Q: Which surface of the target does this nanobody cover?

A: The target is thioredoxin from an Alphaproteobacteria bacterium, and the nanobody covers the exposed tryptophan beside its active-site cysteines, along with nearby loops and the start of a helix. Every structure and binding effect described here is computed, not measured.

Q: Here are the sequences, each numbered sequentially rather than by an antibody scheme.

Target: MKVINDGEFAAEIQNSDVPVLVDFFAEWCSPCRQLTPVLEEVSNELGGKLKVVKMNIDDSPETPTNFGVRGIPTLIMFKNGEAVATHTGAMTKSKLTAWLNEQLD

Starting binder: EVQLVESGGGLVQPGGSLRLSCAASGYTFSRLDMGWYRQAPGKGREFVAAIFWDGGTLYADSVKGRFTISRDNSKNTVYLQMNSLRAEDTAVYYCAAAISTDASPRYWGQGTQVTVSS

Predicted structure:
């Protein structure tokens, strides 16, 4: 999964033909570390229906501030450049899959 | 409340080694993520290494291959073995801890000075 910074964010959201899921994380974050392999699995299963990128909040603090990220990990789904869903905290694979399917047609 | 006490700092020549220790009390140690930050004069606090409750490790790129973090749950202690020390490693080293369900370290030691100088 691609890690993007504050400068890349707008282009990644605006230039995507599919919904974009952004995982806001930090390197020292046990629940973030637990979520990453689950997110990799689900992302692979969804194929080209969803674009998944990660943002390190310590390296790129502007975007999480702008979208009101107060805890990590936080997942925000973007459709057509707009934030449409947010989840804070780690999830099991089944919960993540269900949550993502609610957001995708 | 979690209390952290560092030891093992000192003066060492370039290329030398030191082993830092951090004893933790006030919480179930096997449920703590433990780590080290450092702060050089005139600089911000910088991440060095972490060892999580499950044994997973994380290192800053600047110390990979030279530093090794380990833990001994029977002694409630985390260690930082620092090899091939460089002048750039000179800093106050702080032990840090997080409860394993937390996203970032919340508890800090007082620091121990490491000076690498010829």
């Amino acid at each position: 999964m691609k890690v993007i910074n504050d400068g890349e964010f707008a282009a990644e959201i605006q230039n995507s033909d599919v919904p974009v899921l952004v995982d806001f994380f930090a390197e020292w974050c046990s629940p973030c570390r637990q979520l990453t392999p689950v997110l990799e699995e689900v992302s692979n299963e969804l194929g080209g229906k969803l674009k998944v990128v990660k943002m390190n909040i310590d390296d790129s603090p502007e975007t999480p501030t702008n979208f009101g990220v107060r805890g990590i990990p936080t997942l925000i789904m973007f459709k057509n450049g707009e934030a449409v869903a947010t989840h804070t905290g780690a999830m099991t694979k089944s919960k993540l899959t269900a949550w993502l399917n609610e957001q995708l047609d | 409340e979690v209390q952290l006490v560092e030891s093992g700092g000192g003066l060492v020549q370039p290329g030398g080694s030191l082993r830092l220790s951090c004893a933790a009390s006030g919480y179930t140690f096997s449920r703590l993520d433990m780590g080290w930050y450092r702060q050089a004069p005139g600089k911000g606090r910088e991440f060095v290494a972490a060892i999580f409750w499950d044994g997973g490790t994380l290192y800053a790129d600047s110390v990979k291959g030279r530093f090794t973090i380990s833990r001994d749950n029977s002694k409630n202690t985390v260690y930082l073995q620092m090899n091939s020390l460089r002048a750039e490693d000179t800093a106050v080293y702080y032990c840090a801890a997080a409860i394993s369900t937390d996203a970032s370290p919340r508890y800090w030691g007082q620091g121990t000075q490491v000076t690498v100088s010829s």

How do they meet?

A: Binder residues D33, Y37, F47, A50, F52, A96, A98 and P105 surround target W28. The binder's D33 also hydrogen-bonds to target S30, its F52 reaches target R33, its L58 lies against target E27, and its A103 meets target C29 and I72.

Q: The first step is A96F, in the binder's CDR3. What happens?

A: The variant is a poorer predicted binder. A96 touches target W28, and with phenylalanine there is no reliable pose. The ring may lack room in this arrangement of the interface.

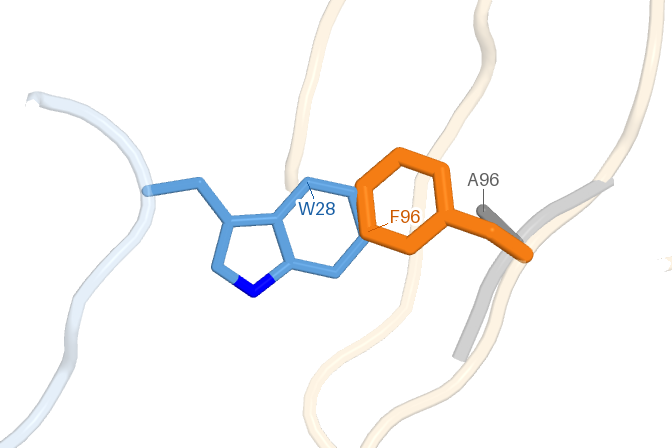
A96F beside target W28, overlaid on the earlier pose, with the old side chain gray, the new one orange and target residues blue. Each close-up shows one of several predicted models, with close polar atoms joined by dashes; the description keeps to bonds found in a majority of the models.

Q: What about S100T, T101G and P105R together?

A: The modelled interaction gets much weaker. In the starting CDR3, S100 grazes target S30 and P31, T101 grazes target P31, and P105 rests on target W28. The variant cannot be placed with confidence, and no single mutation can be blamed.

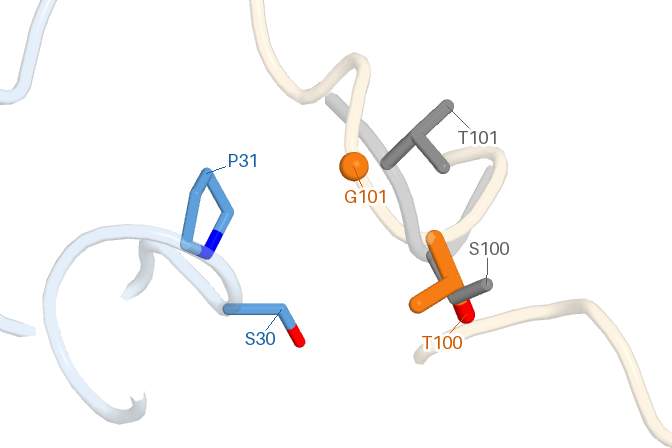
S100T and T101G near target S30 and P31, overlaid on the earlier pose.

Q: And L58Y, in CDR2?

A: It is predicted to be very damaging. Leucine sits against target E27, but the bulkier tyrosine leaves the pose uncertain, so there are no new contacts to explain why.

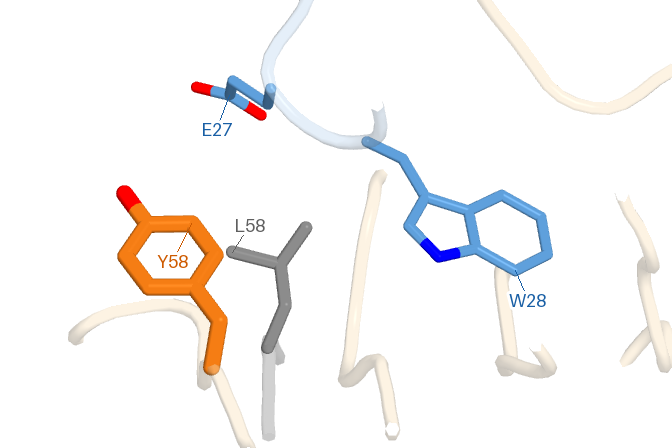
L58Y beside target E27 and W28.

Q: How does F52W, also in CDR2, fare?

A: This is expected to be a far weaker binder. F52 lies against target W28 and R33, and no dependable pose emerges with tryptophan. Its larger ring system may crowd that spot.

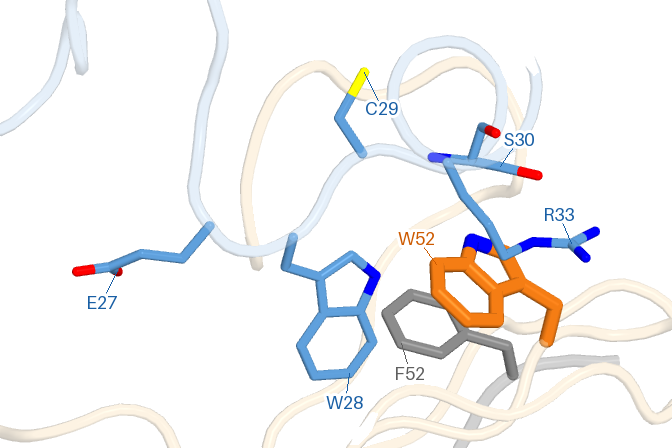
F52W with target E27, W28, C29, S30 and R33.

Q: What do D102T and S104A do in CDR3?

A: They make a much poorer predicted binder. Binder D102 only brushes target S30 and P31, and S104 brushes target W28. Such light contacts do not explain why the variant lacks a convincing pose.

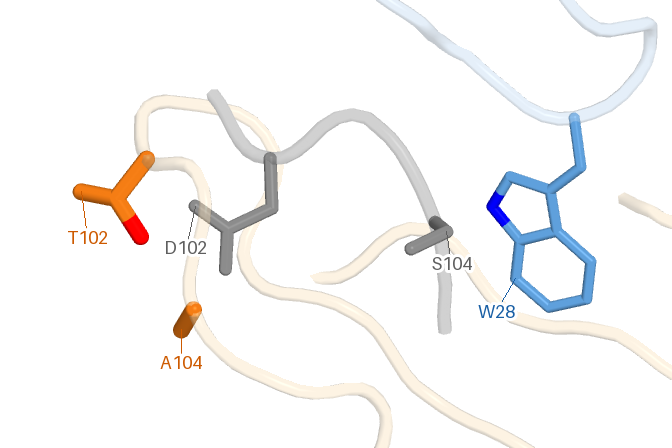
D102T and S104A near target W28, overlaid on the earlier pose.

Q: Suppose W53Y in CDR2 comes with D102Y and P105E in CDR3?

A: The combination is predicted to be tolerated, with about the same result as the start. The pose shifts, and binder position 105 trades contact with target W28 for a salt bridge to target R70. Y53 rests on target S30, which W53 only skims, while Y102 stays marginal, near target P31. Binder D33 gains a hydrogen bond to the backbone of target S30, and binder Y37 gains bonds to target W28 and D58. These new bonds bring no net gain, so the start remains the best design so far.

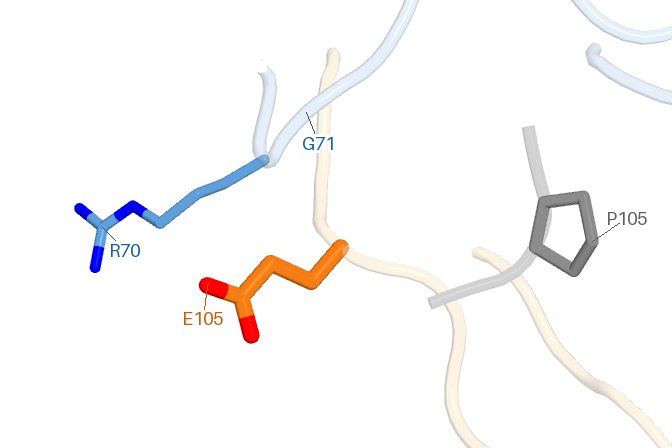
P105E near target R70 and G71, with the old binder overlaid on the new pose.

Q: What comes of pairing L58Y with A98L in CDR3?

A: The modelled interaction gets stronger, and both mutations carry forward. L98 reaches target C29 as well as W28, while Y58 keeps the contact with target E27. The pose shifts, giving binder D33 and Y37 the same new hydrogen bonds as in the previous step. Binder A103 leaves target I72, and P105 leaves target W28. Since L58Y alone is predicted to be damaging, A98L is the likely source of the gain, perhaps by filling nonpolar space that alanine cannot reach.

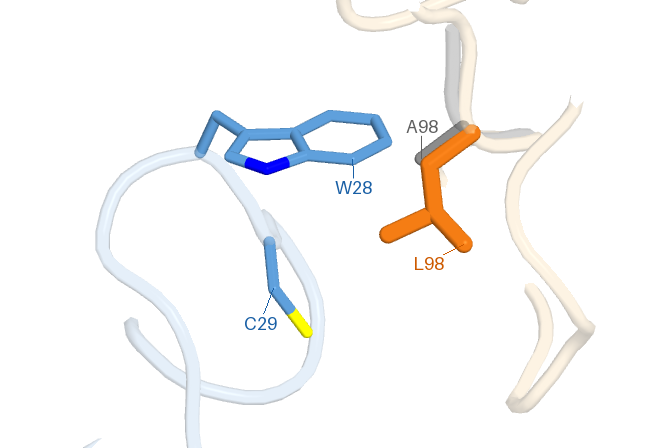
A98L beside target W28 and C29, with the old binder overlaid on the new pose.

Q: From that design, what does S100N do?

A: It is predicted to be severely damaging. Binder S100 makes only glancing contact with target S30 and P31, and the asparagine variant has no trustworthy pose. The contacts leave the cause open.

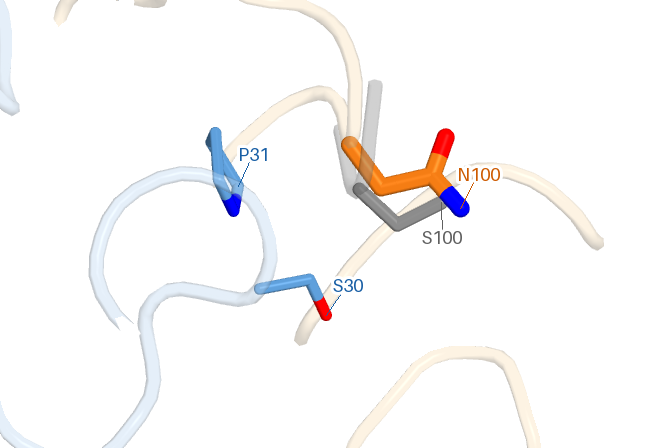
S100N near target S30 and P31.

Q: How about D33F in CDR1, A50L in CDR2 and P105E?

A: The result is a far poorer predicted binder, with no reliable placement. Phenylalanine cannot make the hydrogen bonds from binder D33 to target S30, and leucine adds bulk where A50 already meets target W28. Binder P105 hardly reaches target R70. Lost bonds and crowding are plausible causes, but this step cannot separate them.

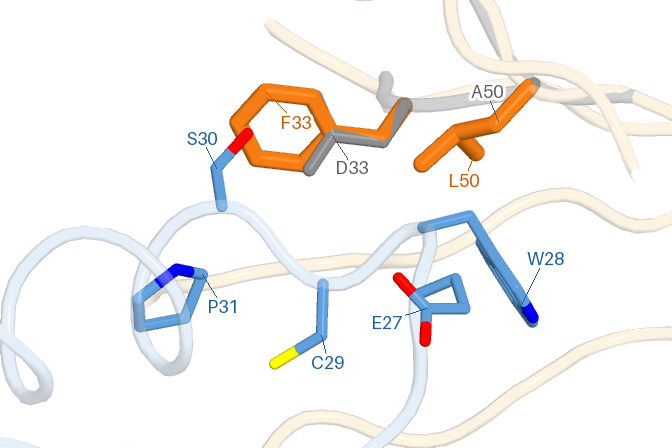
D33F and A50L with target E27 through P31, overlaid on the earlier pose.

Q: The next step combines Y58L with S100T and R106I in CDR3. What follows?

A: This is expected to be a stronger binder, and it becomes the best design so far. Binder R106 touches target W28 and I57 and forms a salt bridge with target D58. I106 instead nestles against target I72 and makes a backbone-to-backbone hydrogen bond with target R70. The restored L58 touches target W28 as well as E27, and T100 sits more firmly on target S30 than serine does. Closer nonpolar fit may outweigh the lost salt bridge, though the credit belongs to the set.

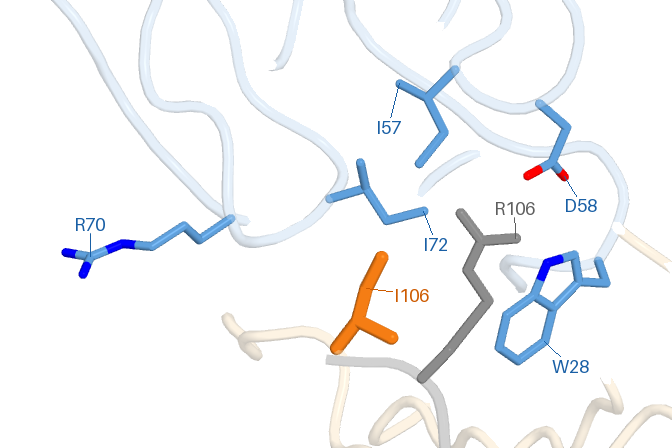
R106I among target W28, I57, D58, R70 and I72.

Q: What does A96F do in this background?

A: Here it is predicted to be advantageous, and it is kept. Like alanine, F96 contacts target W28, but it offers a broad aromatic surface. Binder L98 and T100 now meet target P31, with T100 leaving target S30. Binder D33 moves its packing from target W28 to S30, and S104 loses a backbone hydrogen bond to target I72. The same mutation gives a poorer predicted binder in the first step, so the intervening changes may have made room for the ring.

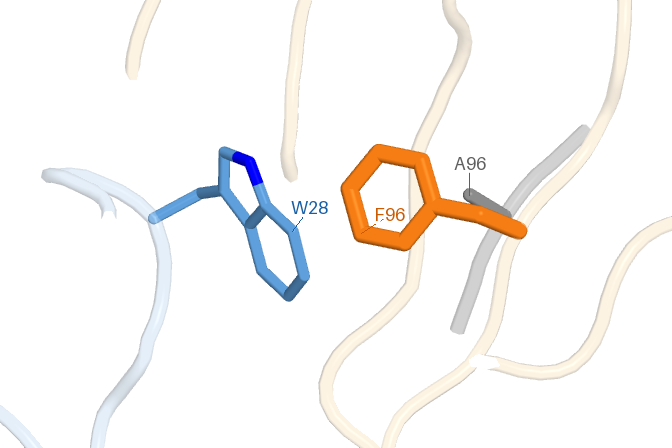
A96F beside target W28.

Q: And L58N?

A: The modelled interaction becomes much weaker. Binder L58 lies against target E27 and W28, whereas asparagine scarcely reaches E27. A polar amide seems a poor substitute for leucine's hydrocarbon at the edge of the tryptophan.

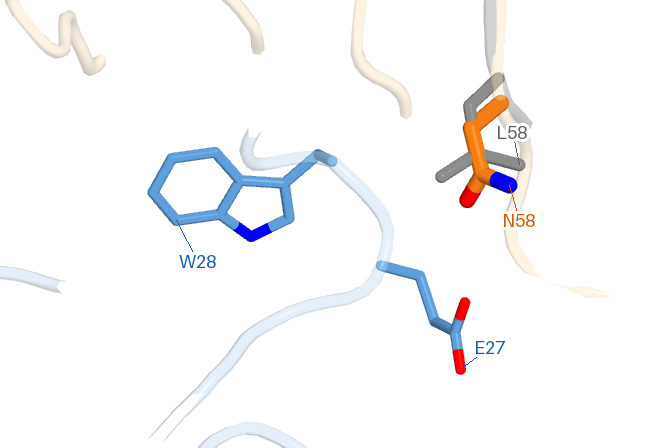
L58N beside target E27 and W28.

Q: What happens with F96L and T100L?

A: A much weaker binder is expected. The mutations replace the binder's ring against target W28 and its threonine against target P31. The resulting pose is uncertain, and either change could be responsible.

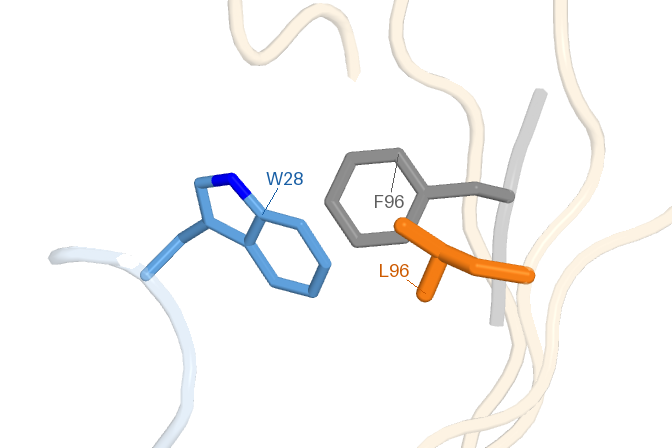
F96L beside target W28.

Q: What about L98N alone?

A: That is predicted to be highly damaging. Binder L98 spans target W28, C29, P31 and I72, while asparagine keeps only W28. Binder T100 gains contact with target S30, which does not compensate. The similar size of leucine and asparagine suggests that this patch needs nonpolar character.

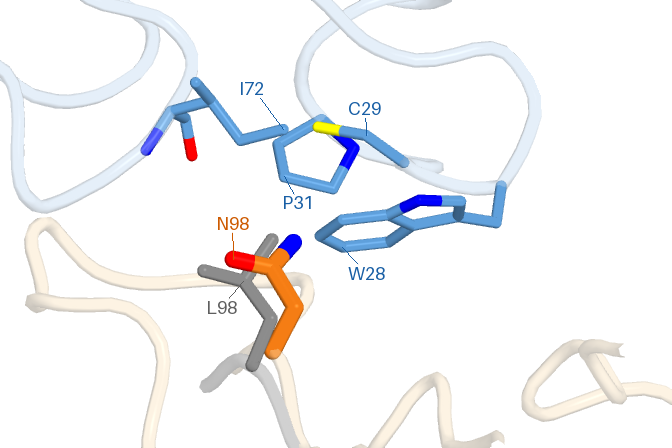
L98N with target W28, C29, P31 and I72.

Q: How does F52V turn out?

A: It gives a better predicted binder, now the best design so far. Valine keeps the contact with target W28 and gives up target R33. Binder D33 settles against target W28 again, while L98 loses target I72 and A103 loses target T88. Together with F52W, this suggests that a compact side chain fits here more easily than a large ring, even with some contacts lost.

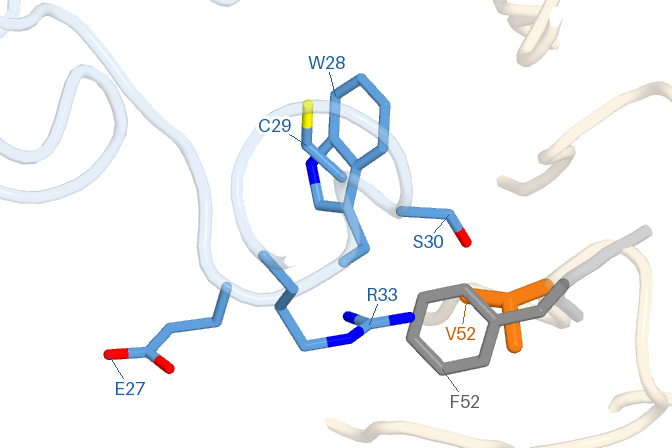
F52V with target E27, W28, C29, S30 and R33.

Q: What if F96L is combined with L98V?

A: The modelled interaction gets far weaker. Both binder positions still touch target W28, and V98 keeps target P31, but it no longer reaches target C29. Binder I106 loses target W28, and T100 slips from target P31 to S30. Shrinking both side chains probably loosens the pocket, though their separate effects are unknown.

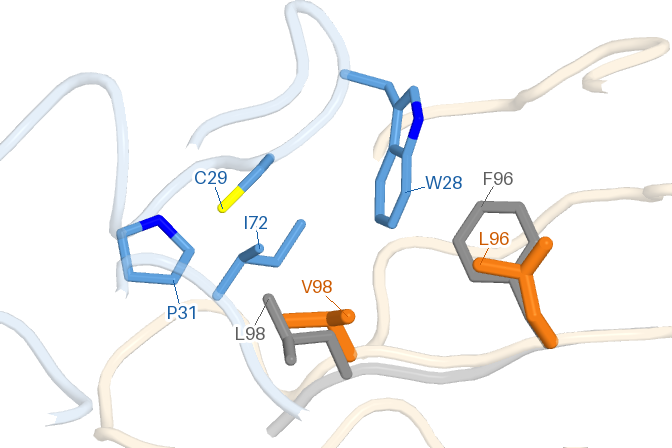
L98V and F96L with target W28, C29, P31 and I72.

Q: And I106P?

A: It makes a much poorer predicted binder. Binder I106 contacts target W28 and I72 and bonds to the backbone of target R70, whereas proline only skims W28 and R70. Proline has no backbone NH and restricts the chain, either of which could cost that bond. Binder D33 also loses target W28, and new contacts from binder W53 and T100 to target S30 do not make up the difference.

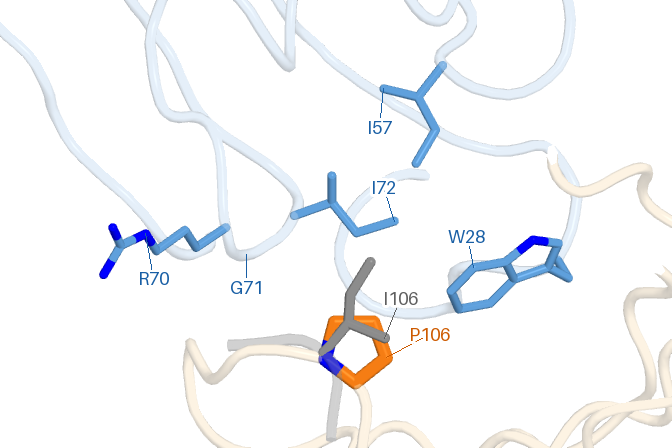
I106P among target W28, I57, R70, G71 and I72.

Q: Which design is best overall?

A: The one carrying F52V, A96F, A98L, S100T and R106I, with binder position 58 back at leucine. It is a far better predicted binder than the start, and its interface is modelled with confidence.

Final binder: EVQLVESGGGLVQPGGSLRLSCAASGYTFSRLDMGWYRQAPGKGREFVAAIVWDGGTLYADSVKGRFTISRDNSKNTVYLQMNSLRAEDTAVYYCFALITTDASPIYWGQGTQVTVSS

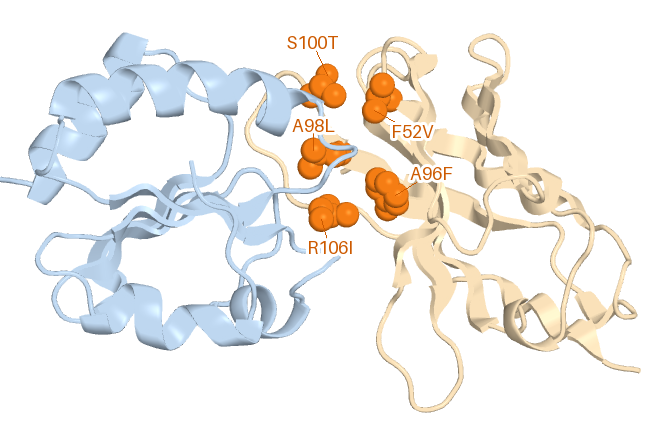
The final complex, with the target pale blue, the binder pale orange and side chains that differ from the start as orange spheres.

Q: So what does this target want from a binder?

A: The predictions favor a largely nonpolar pocket around target W28, built from the binder's aromatic Y37, F47 and F96, compact A50 and V52, and aliphatic L58, L98 and I106. They favor extending that cover to target C29 and P31 through L98, with T100 also against P31, and to target I72 through I106. Hydrogen bonds line the rim: binder D33 to target S30, binder Y37 to target W28 and D58, and the backbone of binder I106 to that of target R70.

In the binder, they disfavor asparagine at 58, 98 or 100, tryptophan at 52, proline at 106, and shrinking 96 and 98 together. They favor the ring at 96 only once other parts of the interface have changed.